The surface that this nanobody covers is a patch of helix and loop on the ferric uptake regulation protein (Fur) from bacteria, a repressor that controls iron uptake genes. The patch is mixed in character. One helix supplies small and greasy side chains beside an aromatic ring and a lysine, and next to it lie polar residues and an acidic one. A neighbouring loop is rich in serine, and basic residues sit around the edge. Such a surface offers a binder both a shallow nonpolar footing and several charges to pair with. Every structure and every binding outcome described here comes from a structure prediction model; none has been measured. Residues of both chains are numbered sequentially along the sequences shown.

Target sequence, Fur: MKSSAELLKEHQLKVTPQRLKIIKMLEEYGHLNVDELYNEMLKEFPSVSLATIYKNINQMIDSGIIQEVKLPQTKSVYELIKEPHLHMICNICLNVEDIIIGTDKIIEEAEKLSGYKIEDSFMTLRGICPSCQNQS

Starting nanobody sequence: QVQLVETGGGLVQAGGSLRLSCAASGNDSDIYLMGWFRQAPGKQRELVAAIGSSMRTYYADSVKGRFTISRDNTKGSVYLQMNSLKPEDTAVYYCAADDEDNDDDDFGYWGRGTQVTVSS

Predicted complex (target, then binder):
């Protein structure tokens, strides 16, 4: 597995303590919104500003290290770019889970039906998680 | 070298609206991130909203749902539509910009600011 420093260098980003910490937090927690990232960053970098967090997030998204997961009616969360997966969002508790499932056949059928050459995809399913189903 | 000029500030009653504009001039082809900050008397400057060249936006919690940031990349301009204004929104609003090469923790370019006053 590549170190966080090697990942940053591969994506042509300067290795900084803040960027290393952001990668570590996303590795540890999976999905975090900007305020959660900021609060974690303050623990190690007490002088860091929210503006700095937005700047790093935007640069790391544009470089392809992280991506934004838009959620209904709440703040986006961010995650490290990884193998193709789906995001499962519970409509009750709003938890986000990743499911690794092959999407090649869905993409092939979409190209066949639309005539598009599909260059990227982002798939989210919404429903009710097992915990919330059992709260009845 | 980039110069930022804010317009659109003024006095408005609570519940009202204002639209701030910021025009970038000079060598602005590399501007990557633009945003609005505000500073009330006796307080630290805080980020209000930011927008990247890809149109990804960020908002402070205190303004989300009320303020909308937008950007015209062809004009090098950024706008802040401020609706449902409250007295606590009273501050000097600064336009700020940053380019792709700036790795510092702060924005590299700042305007002189425009006063927004919201009366009750």
């Amino acid at each position: 597995m590549k170190s966080s420093a090697e990942l940053l260098k591969e994506h042509q980003l300067k290795v900084t303590p803040q960027r290393l910490k952001i990668i570590k937090m996303l590795e540890e927690y999976g999905h975090l919104n900007v305020d959660e990232l900021y609060n974690e960053m303050l623990k190690e970098f007490p002088s860091v500003s929210l503006a700095t967090i937005y700047k790093n997030i935007n640069q790391m998204i544009d470089s392809g290290i992280i991506q934004e997961v838009k959620l209904p009616q709440t703040k986006s969360v961010y995650e490290l770019i990884k193998e193709p997966h789906l995001h499962m969002i519970c409509n009750i508790c709003l938890n986000v889970e990743d499911i690794i499932i092959g999407t090649d056949k869905i993409i092939e059928e979409a190209e066949k039906l639309s005539g598009y050459k599909i260059e990227d995809s982002f798939m989210t399913l919404r429903g009710i998680c097992p915990s919330c189903q059992n709260q009845s | 070298q980039v110069q930022l000029v804010e317009t659109g500030g003024g006095l408005v009653q609570a519940g009202g609206s204002l639209r701030l504009s910021c025009a970038a001039s000079g060598n602005d082809s590399d501007i990557y991130l633009m945003g609005w900050f505000r500073q009330a008397p006796g307080k630290q400057r805080e980020l209000v909203a930011a927008i990247g060249s890809s149109m990804r936006t960020y908002y402070a919690d205190s303004v989300k749902g009320r303020f909308t940031i937008s950007r015209d990349n062809t004009k090098g301009s950024v706008y802040l539509q401020m609706n449902s204004l409250k007295p606590e929104d009273t501050a000097v609003y600064y336009c700020a910009a940053d380019d792709e090469d700036n790795d510092d923790d702060d924005f590299g370019y700042w305007g002189r600011g425009t006063q927004v006053t919201v009366s009750s």

On the target, the nonpolar footing is L50, A51 and Y54, with K55, N58, Q59 and D62 further along and the loop residues F45 to S49 to one side. In the starting design, Y32 of CDR1 hydrogen-bonds to N58 and D62, while L33 lies along K55. In CDR2, R56 forms salt bridges with target D62 and E68, and Y58 rests against Y54 and N58. In CDR3, D98 pairs with K55, D103 pairs with R19, and D105 hydrogen-bonds to Q18. Framework residues F37 and L47 touch A51. This design is the first template.

The first mutant carries D105Y, in CDR3, and the substitution seems to hurt binding, as far as the model can tell. In the template, the D105 side chain hydrogen-bonds to Q18 and its backbone to T52. The model finds no settled placement for the mutant, so the new contacts cannot be read. One possible reason is that tyrosine, much larger than aspartate, is poorly accommodated in the loop as it stands. The template is unchanged.

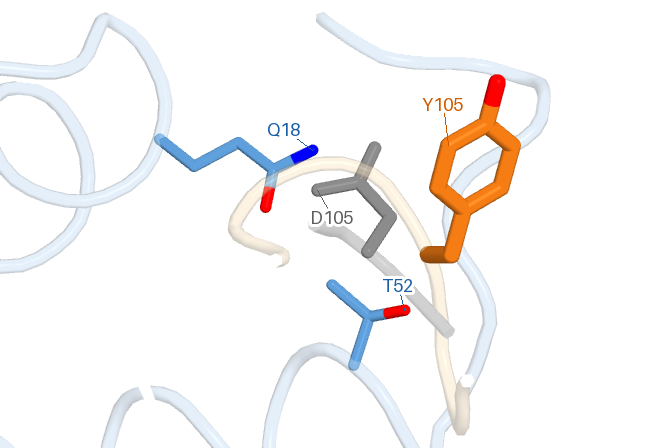
Close-up of D105Y with target residues Q18 and T52; the old side chain is gray, the new one orange and the target's residues blue. Throughout, dashed lines are the polar contacts of just the one model drawn; a bond that most other predictions lack is treated as absent in the text.

The same position next receives leucine, D105L. From what the model says, this too likely diminishes binding. Leucine has no polar group with which to replace the side-chain hydrogen bond to Q18, and that loss may contribute. The complex is again not placed with any certainty, so the contacts themselves do not settle the matter. The template stays as it was.

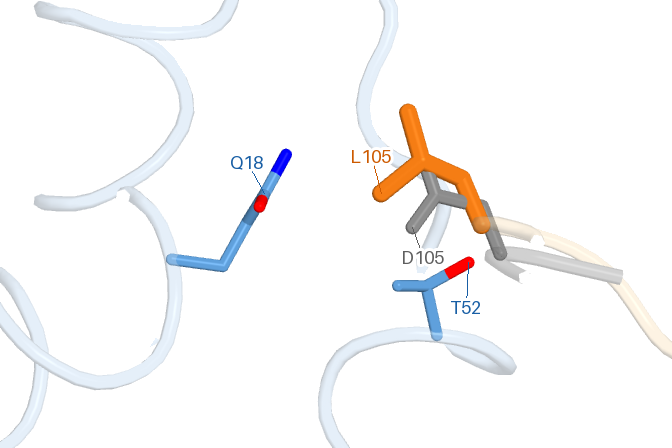
Close-up of D105L with target residues Q18 and T52.

The next mutant combines R56T and Y59T in CDR2 with N102D in CDR3, and it is predicted to underperform the template. R56 has the most to lose: it hydrogen-bonds to N58, lies against I61 and forms salt bridges with D62 and E68. Threonine is short and uncharged, so it cannot form those salt bridges, which is a likely part of the reason. Y59 only grazes Y54, and N102 reaches K55 through its backbone. The three substitutions are not separated, and the mutant has no reliable pose. None is kept.

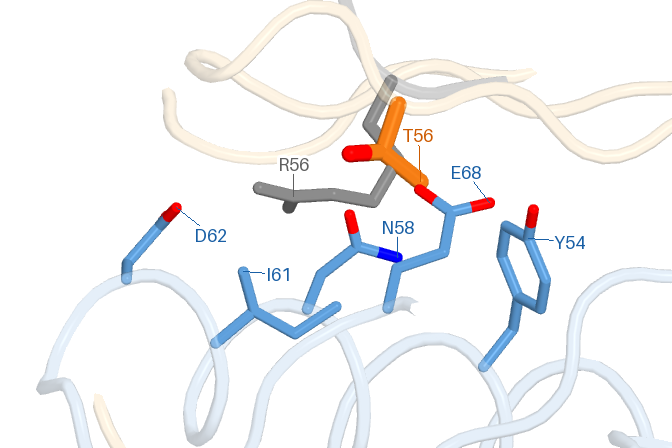
Close-up of R56T with target residues Y54, N58, I61, D62 and E68.

Y58S changes a single CDR2 residue, and its predicted effect on binding, judged against the template, is a reduction. Y58 lays its ring against Y54 and N58 of the target. Serine is small and has no ring, so it probably leaves much of that contact surface uncovered. The model offers no dependable view of the mutant interface, and Y58 remains in the template.

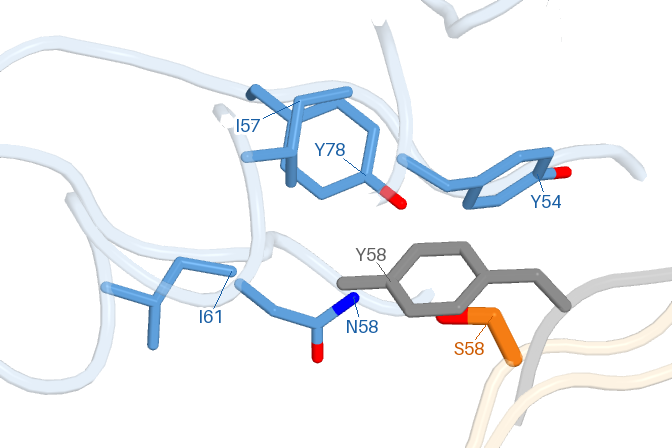
Close-up of Y58S with target residues Y54, I57, N58, I61 and Y78.

Three CDR3 substitutions come together in the next mutant: N102Q, D103Q and F107Y. As a set they seem to hurt binding in the model's estimate. D103 forms a salt bridge with target R19, which neutral glutamine cannot replace, and this may account for some of the loss. N102 contacts K55 through its backbone, and F107 has only a slight touch on A51. With no trustworthy pose and no single substitution isolated, the blame cannot be divided. The template does not change.

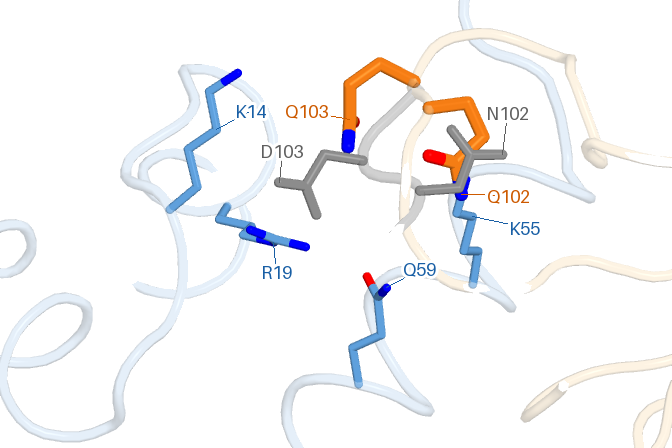
Close-up of N102Q and D103Q laid onto the earlier design's pose, with target residues K14, R19, K55 and Q59.

Y32H, R56Y and Y59L are introduced together, and from what the model says they likely diminish binding. Y32 hydrogen-bonds to N58 and D62 and lies against Q59 as well; R56 carries the positive charge that faces D62 and E68. Tyrosine at 56 keeps bulk and a polar group but not the charge, a plausible weakness opposite two acids. The other two substitutions may matter as well, and the model does not fix the mutant's position. All three are set aside.

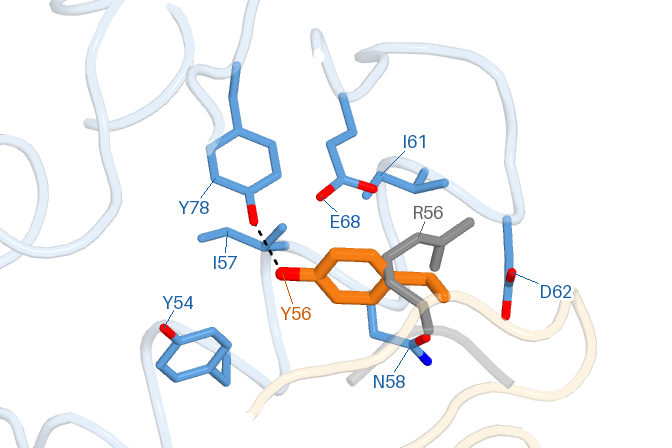
Close-up of R56Y with target residues Y54, I57, N58, I61, D62, E68 and Y78.

The next mutant joins G52K and Y58H in CDR2 to D98H in CDR3, and the model expects it to underperform the template. G52 has only marginal contact with N58, whereas Y58 covers Y54 and N58, and D98 forms a salt bridge with K55. Histidine at 98 lacks the negative charge that pairs with the lysine, which is one likely cost among three untested separately. The interface cannot be read from an uncertain pose. The template is retained.

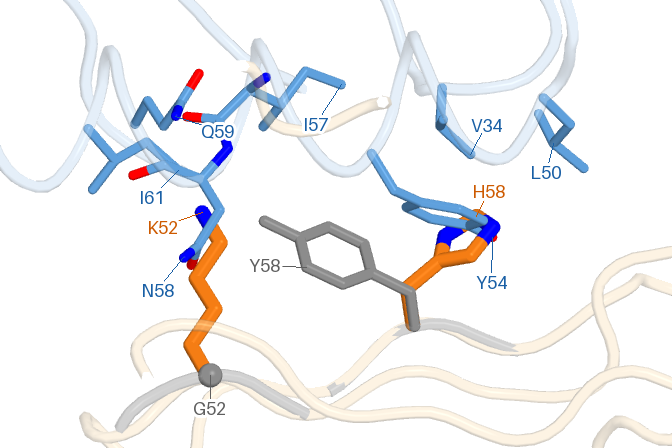
Close-up of G52K and Y58H laid onto the earlier design's pose, with target residues V34, L50, Y54, I57, N58, Q59 and I61.

D98W tests that position alone, and its predicted effect, judged against the template, is a reduction. Here the outcome belongs to one residue. D98 is paired with target K55, and tryptophan replaces a negative charge with a large neutral ring system. Loss of the charge pair is the simplest explanation, though the mutant has no clear pose to confirm it. D98 stays.

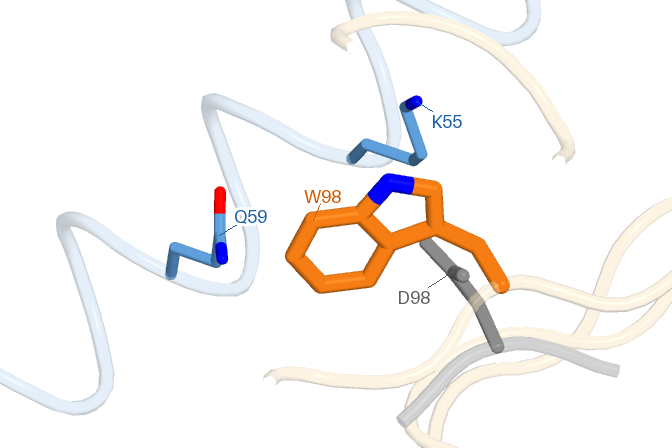
Close-up of D98W with target residues K55 and Q59.

F107L, at the end of CDR3, seems to help binding, and the model predicts a large gain. F107 has only a light touch on A51, while L107 settles against it. The smaller nonpolar side chain may suit the small alanine better. Changes appear elsewhere too: Y32 now lies against K55 and hydrogen-bonds to the backbone of Q59, and L33 reaches A51. Against this, Y32 loses its hydrogen bond to the N58 side chain, and D104 loses its backbone hydrogen bond to K55. F107L is carried forward, and the design containing it becomes the template.

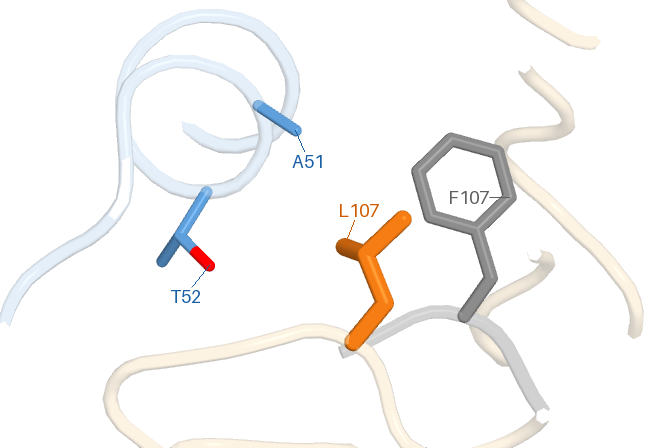
Close-up of F107L with target residues A51 and T52.

On this new template, Y32R, L33F and S54T are made together, and they likely diminish binding according to the model. This time the contacts can be compared. Y32 contacts K55, N58 and Q59 and hydrogen-bonds to D62; R32 does no more than brush N58. F33 gains N58 but gives up A51. T54 gains a hydrogen bond to D62, which evidently does not offset the rest. The shrinking of the contacts at position 32 is a reasonable suspect, but the set does not isolate it. The template keeps Y32, L33 and S54.

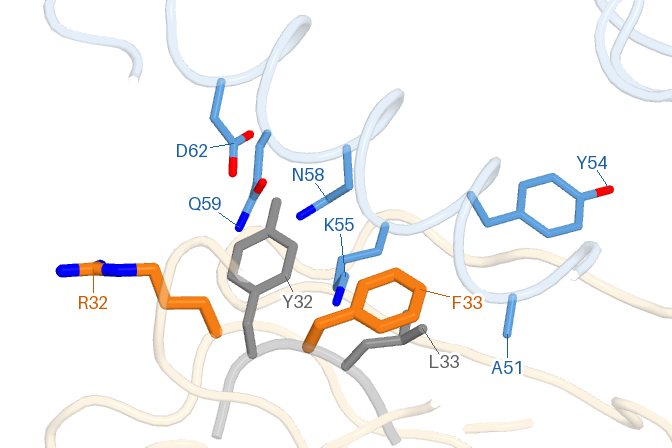
Close-up of Y32R and L33F with target residues A51, Y54, K55, N58, Q59 and D62.

D105Y returns, now alongside L107, and the mutant is predicted to perform like the template. D105 hydrogen-bonds to Q18, lies near S47 and V48, and makes backbone hydrogen bonds to S49 and T52. Y105 keeps the backbone bonds, gives up the side-chain bond to Q18, and spreads over Q18, F45, S47 and V48. The added aromatic contact may roughly compensate for the lost polar one. The same substitution was predicted to be harmful beside F107, so its effect depends on its surroundings. It is not adopted here.

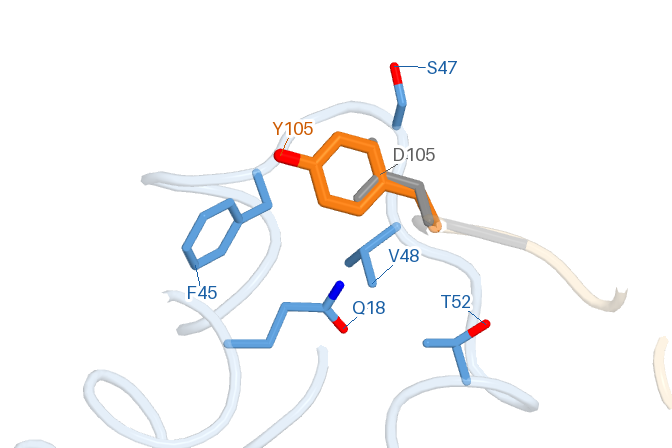
Close-up of D105Y beside L107, with target residues Q18, F45, S47, V48 and T52.

S54G is a single CDR2 substitution whose predicted effect on binding, judged against the template, is neutral. S54 has only fleeting contact with N58 and D62, and G54 has no lasting contact with the target. Little is there to be lost, which fits the outcome. S54 remains in the template.

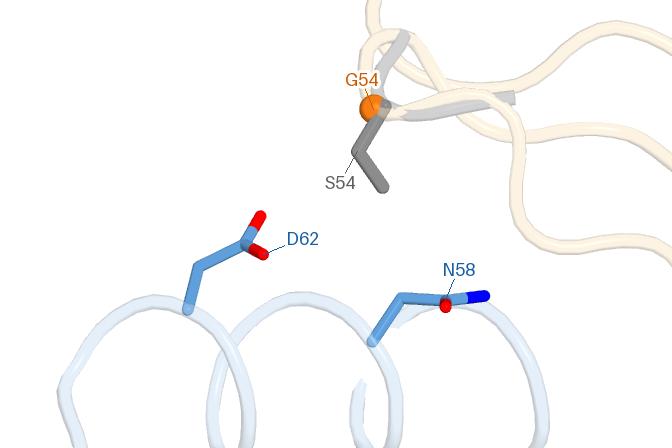
Close-up of S54G with target residues N58 and D62.

T57K, also in CDR2, seems not to matter for binding in the model. T57 hydrogen-bonds to Y54 through its backbone, and K57 does the same. Because the recorded contact does not involve the side chain, exchanging threonine for a longer, charged residue leaves it intact. The template keeps T57.

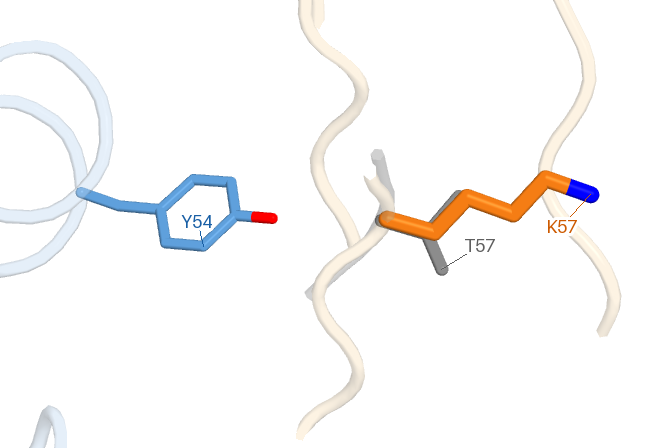
Close-up of T57K with target residue Y54.

S54D, D106R and L107I are combined in the next mutant, and from what the model says they likely diminish binding by a large margin. D54 places a negative charge near target D62, where repulsion is plausible. D106 loses its hydrogen bond to S49, and L107, which rests on A51, becomes a differently branched isoleucine. Which of these does the damage is unknown, since the substitutions are not separated and no firm pose emerges. The template is unaffected.

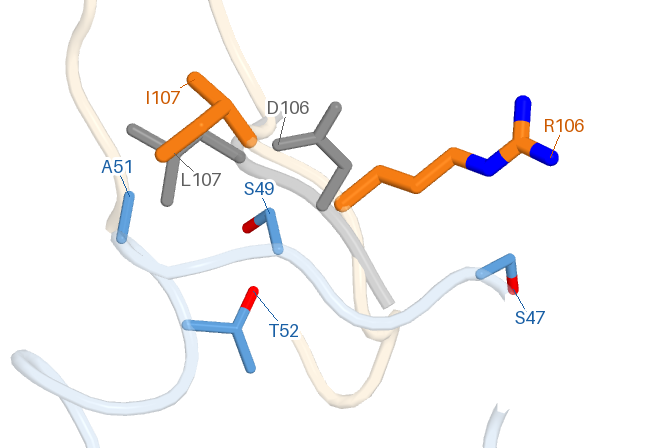
Close-up of D106R and L107I with target residues S47, S49, A51 and T52.

D105N, made alone, is predicted to perform like the template. N105 keeps the hydrogen bond to Q18, adds one to S47, and preserves the backbone bonds to S49 and T52. Asparagine is close to aspartate in size but neutral, so a negative charge at this position appears unnecessary. D105 is nevertheless retained.

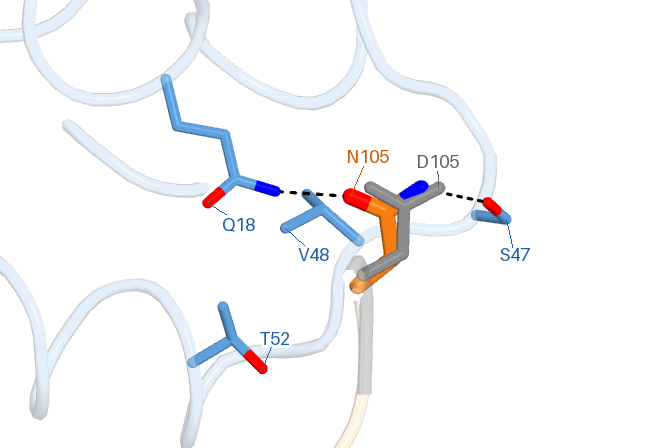
Close-up of D105N with target residues Q18, S47, V48 and T52.

The next mutant brings together G52S, S54R and D105Y, and its predicted effect, judged against the template, is an improvement. S52 now rests against N58, where G52 has no steady contact. R54 forms a salt bridge with D62, which S54 only skims. Y105 makes the same broad contact with Q18, F45, S47 and V48 as before. Since D105Y alone is predicted to be neutral on this template, the gain more likely involves the CDR2 pair, and opposite charges at R54 and D62 offer a sensible reason. Neither CDR2 substitution is tested alone, however. All three are carried forward, together with L107, as the new template.

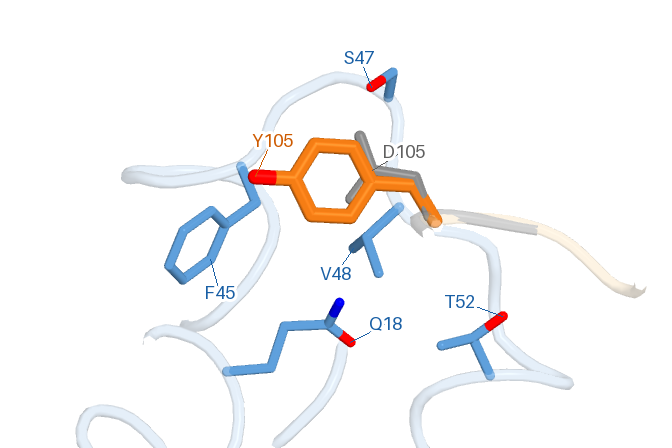
Close-up of D105Y in the mutant that also carries G52S and S54R, with target residues Q18, F45, S47, V48 and T52.

D106T seems not to matter for binding, in the model's view. D106 hydrogen-bonds to S49; T106 merely skirts S47, S49 and T52. The lost hydrogen bond therefore appears to contribute little, perhaps because neighbouring residues already hold this loop. The template keeps D106.

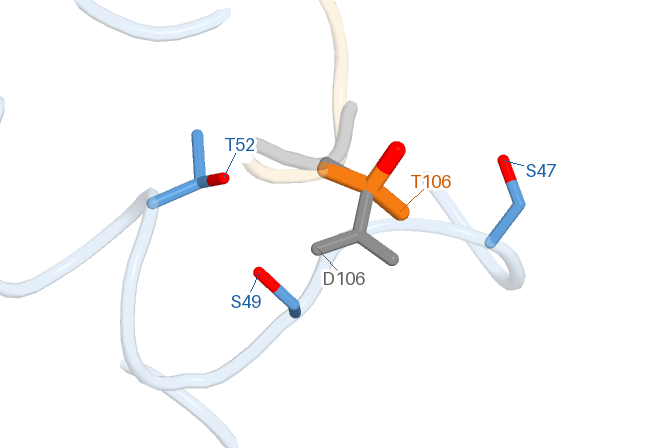
Close-up of D106T with target residues S47, S49 and T52.

R54L, D98P and D103S are made together, and the model says they likely diminish binding severely. Each replaces a charged residue engaged in a salt bridge: R54 with D62, D98 with K55, and D103 with K14. Leucine, proline and serine are all uncharged, so three charge pairs disappear at once, a probable cause of the large loss. Their individual shares are unknown, and the mutant's pose is unresolved. The template stands.

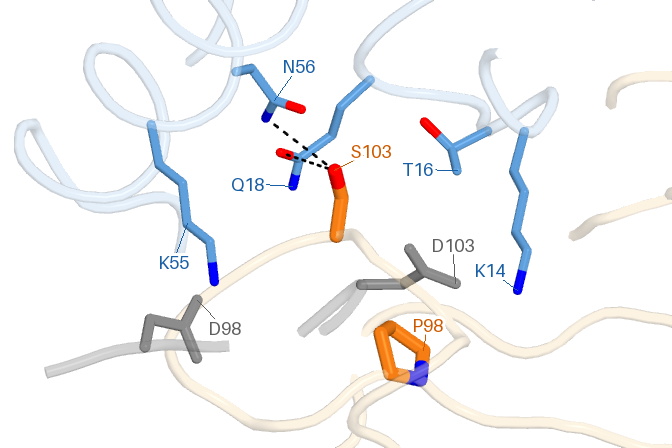
Close-up of D98P and D103S with target residues K14, T16, Q18, K55 and N56.

The best design is therefore the template carrying G52S, S54R, D105Y and F107L. It is predicted to bind far better than the starting nanobody, and the model is moderately confident of its interface.

Best design sequence: QVQLVETGGGLVQAGGSLRLSCAASGNDSDIYLMGWFRQAPGKQRELVAAISSRMRTYYADSVKGRFTISRDNTKGSVYLQMNSLKPEDTAVYYCAADDEDNDDYDLGYWGRGTQVTVSS

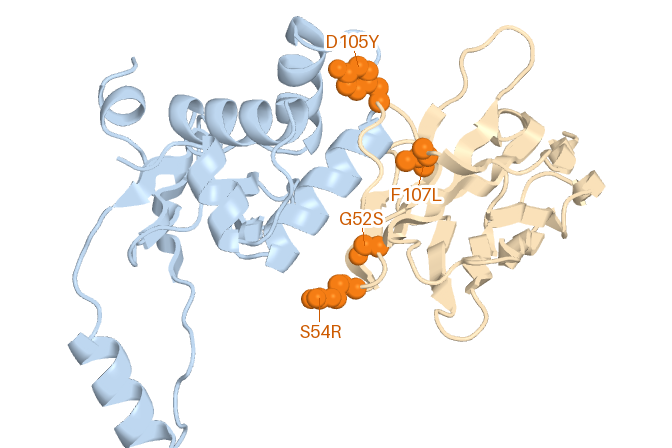
The whole complex of the best design, with the target in pale blue, the binder in pale orange and the side chains that differ from the start as orange spheres.

The predictions favor a binder that sets small nonpolar side chains on the helix around A51 and surrounds them with matched charges. Position 107 is the clearest case: leucine is strongly preferred to phenylalanine there, while tyrosine and isoleucine appear only in weaker combinations. L33 shares the footing on A51, and Y58 should keep its ring over Y54, since serine alone is predicted to weaken binding.

Around this core, the target's acids call for basic side chains and its lysines for acidic ones. R56 faces D62, and both of its replacements occur in weaker mutants. R54 addresses the same acid and belongs to the improved set, whereas aspartate and leucine at 54 occur in much weaker ones. D98 should remain opposite K55; tryptophan alone is predicted to be harmful. D103 probably benefits from its negative charge near K14, though it is never changed by itself. Y32, with its ring and its hydrogen bonds around N58, Q59 and D62, also looks worth keeping, with the same reservation.

Other positions are more forgiving. Beside L107, position 105 accepts aspartate, asparagine or tyrosine, but beside F107 both tyrosine and leucine are predicted to hurt. Single changes at 54 to glycine, at 57 to lysine and at 106 to threonine have little predicted effect. What to avoid, then, is removing a charge that already has a partner, stripping the ring from Y58, or placing a negative charge near D62.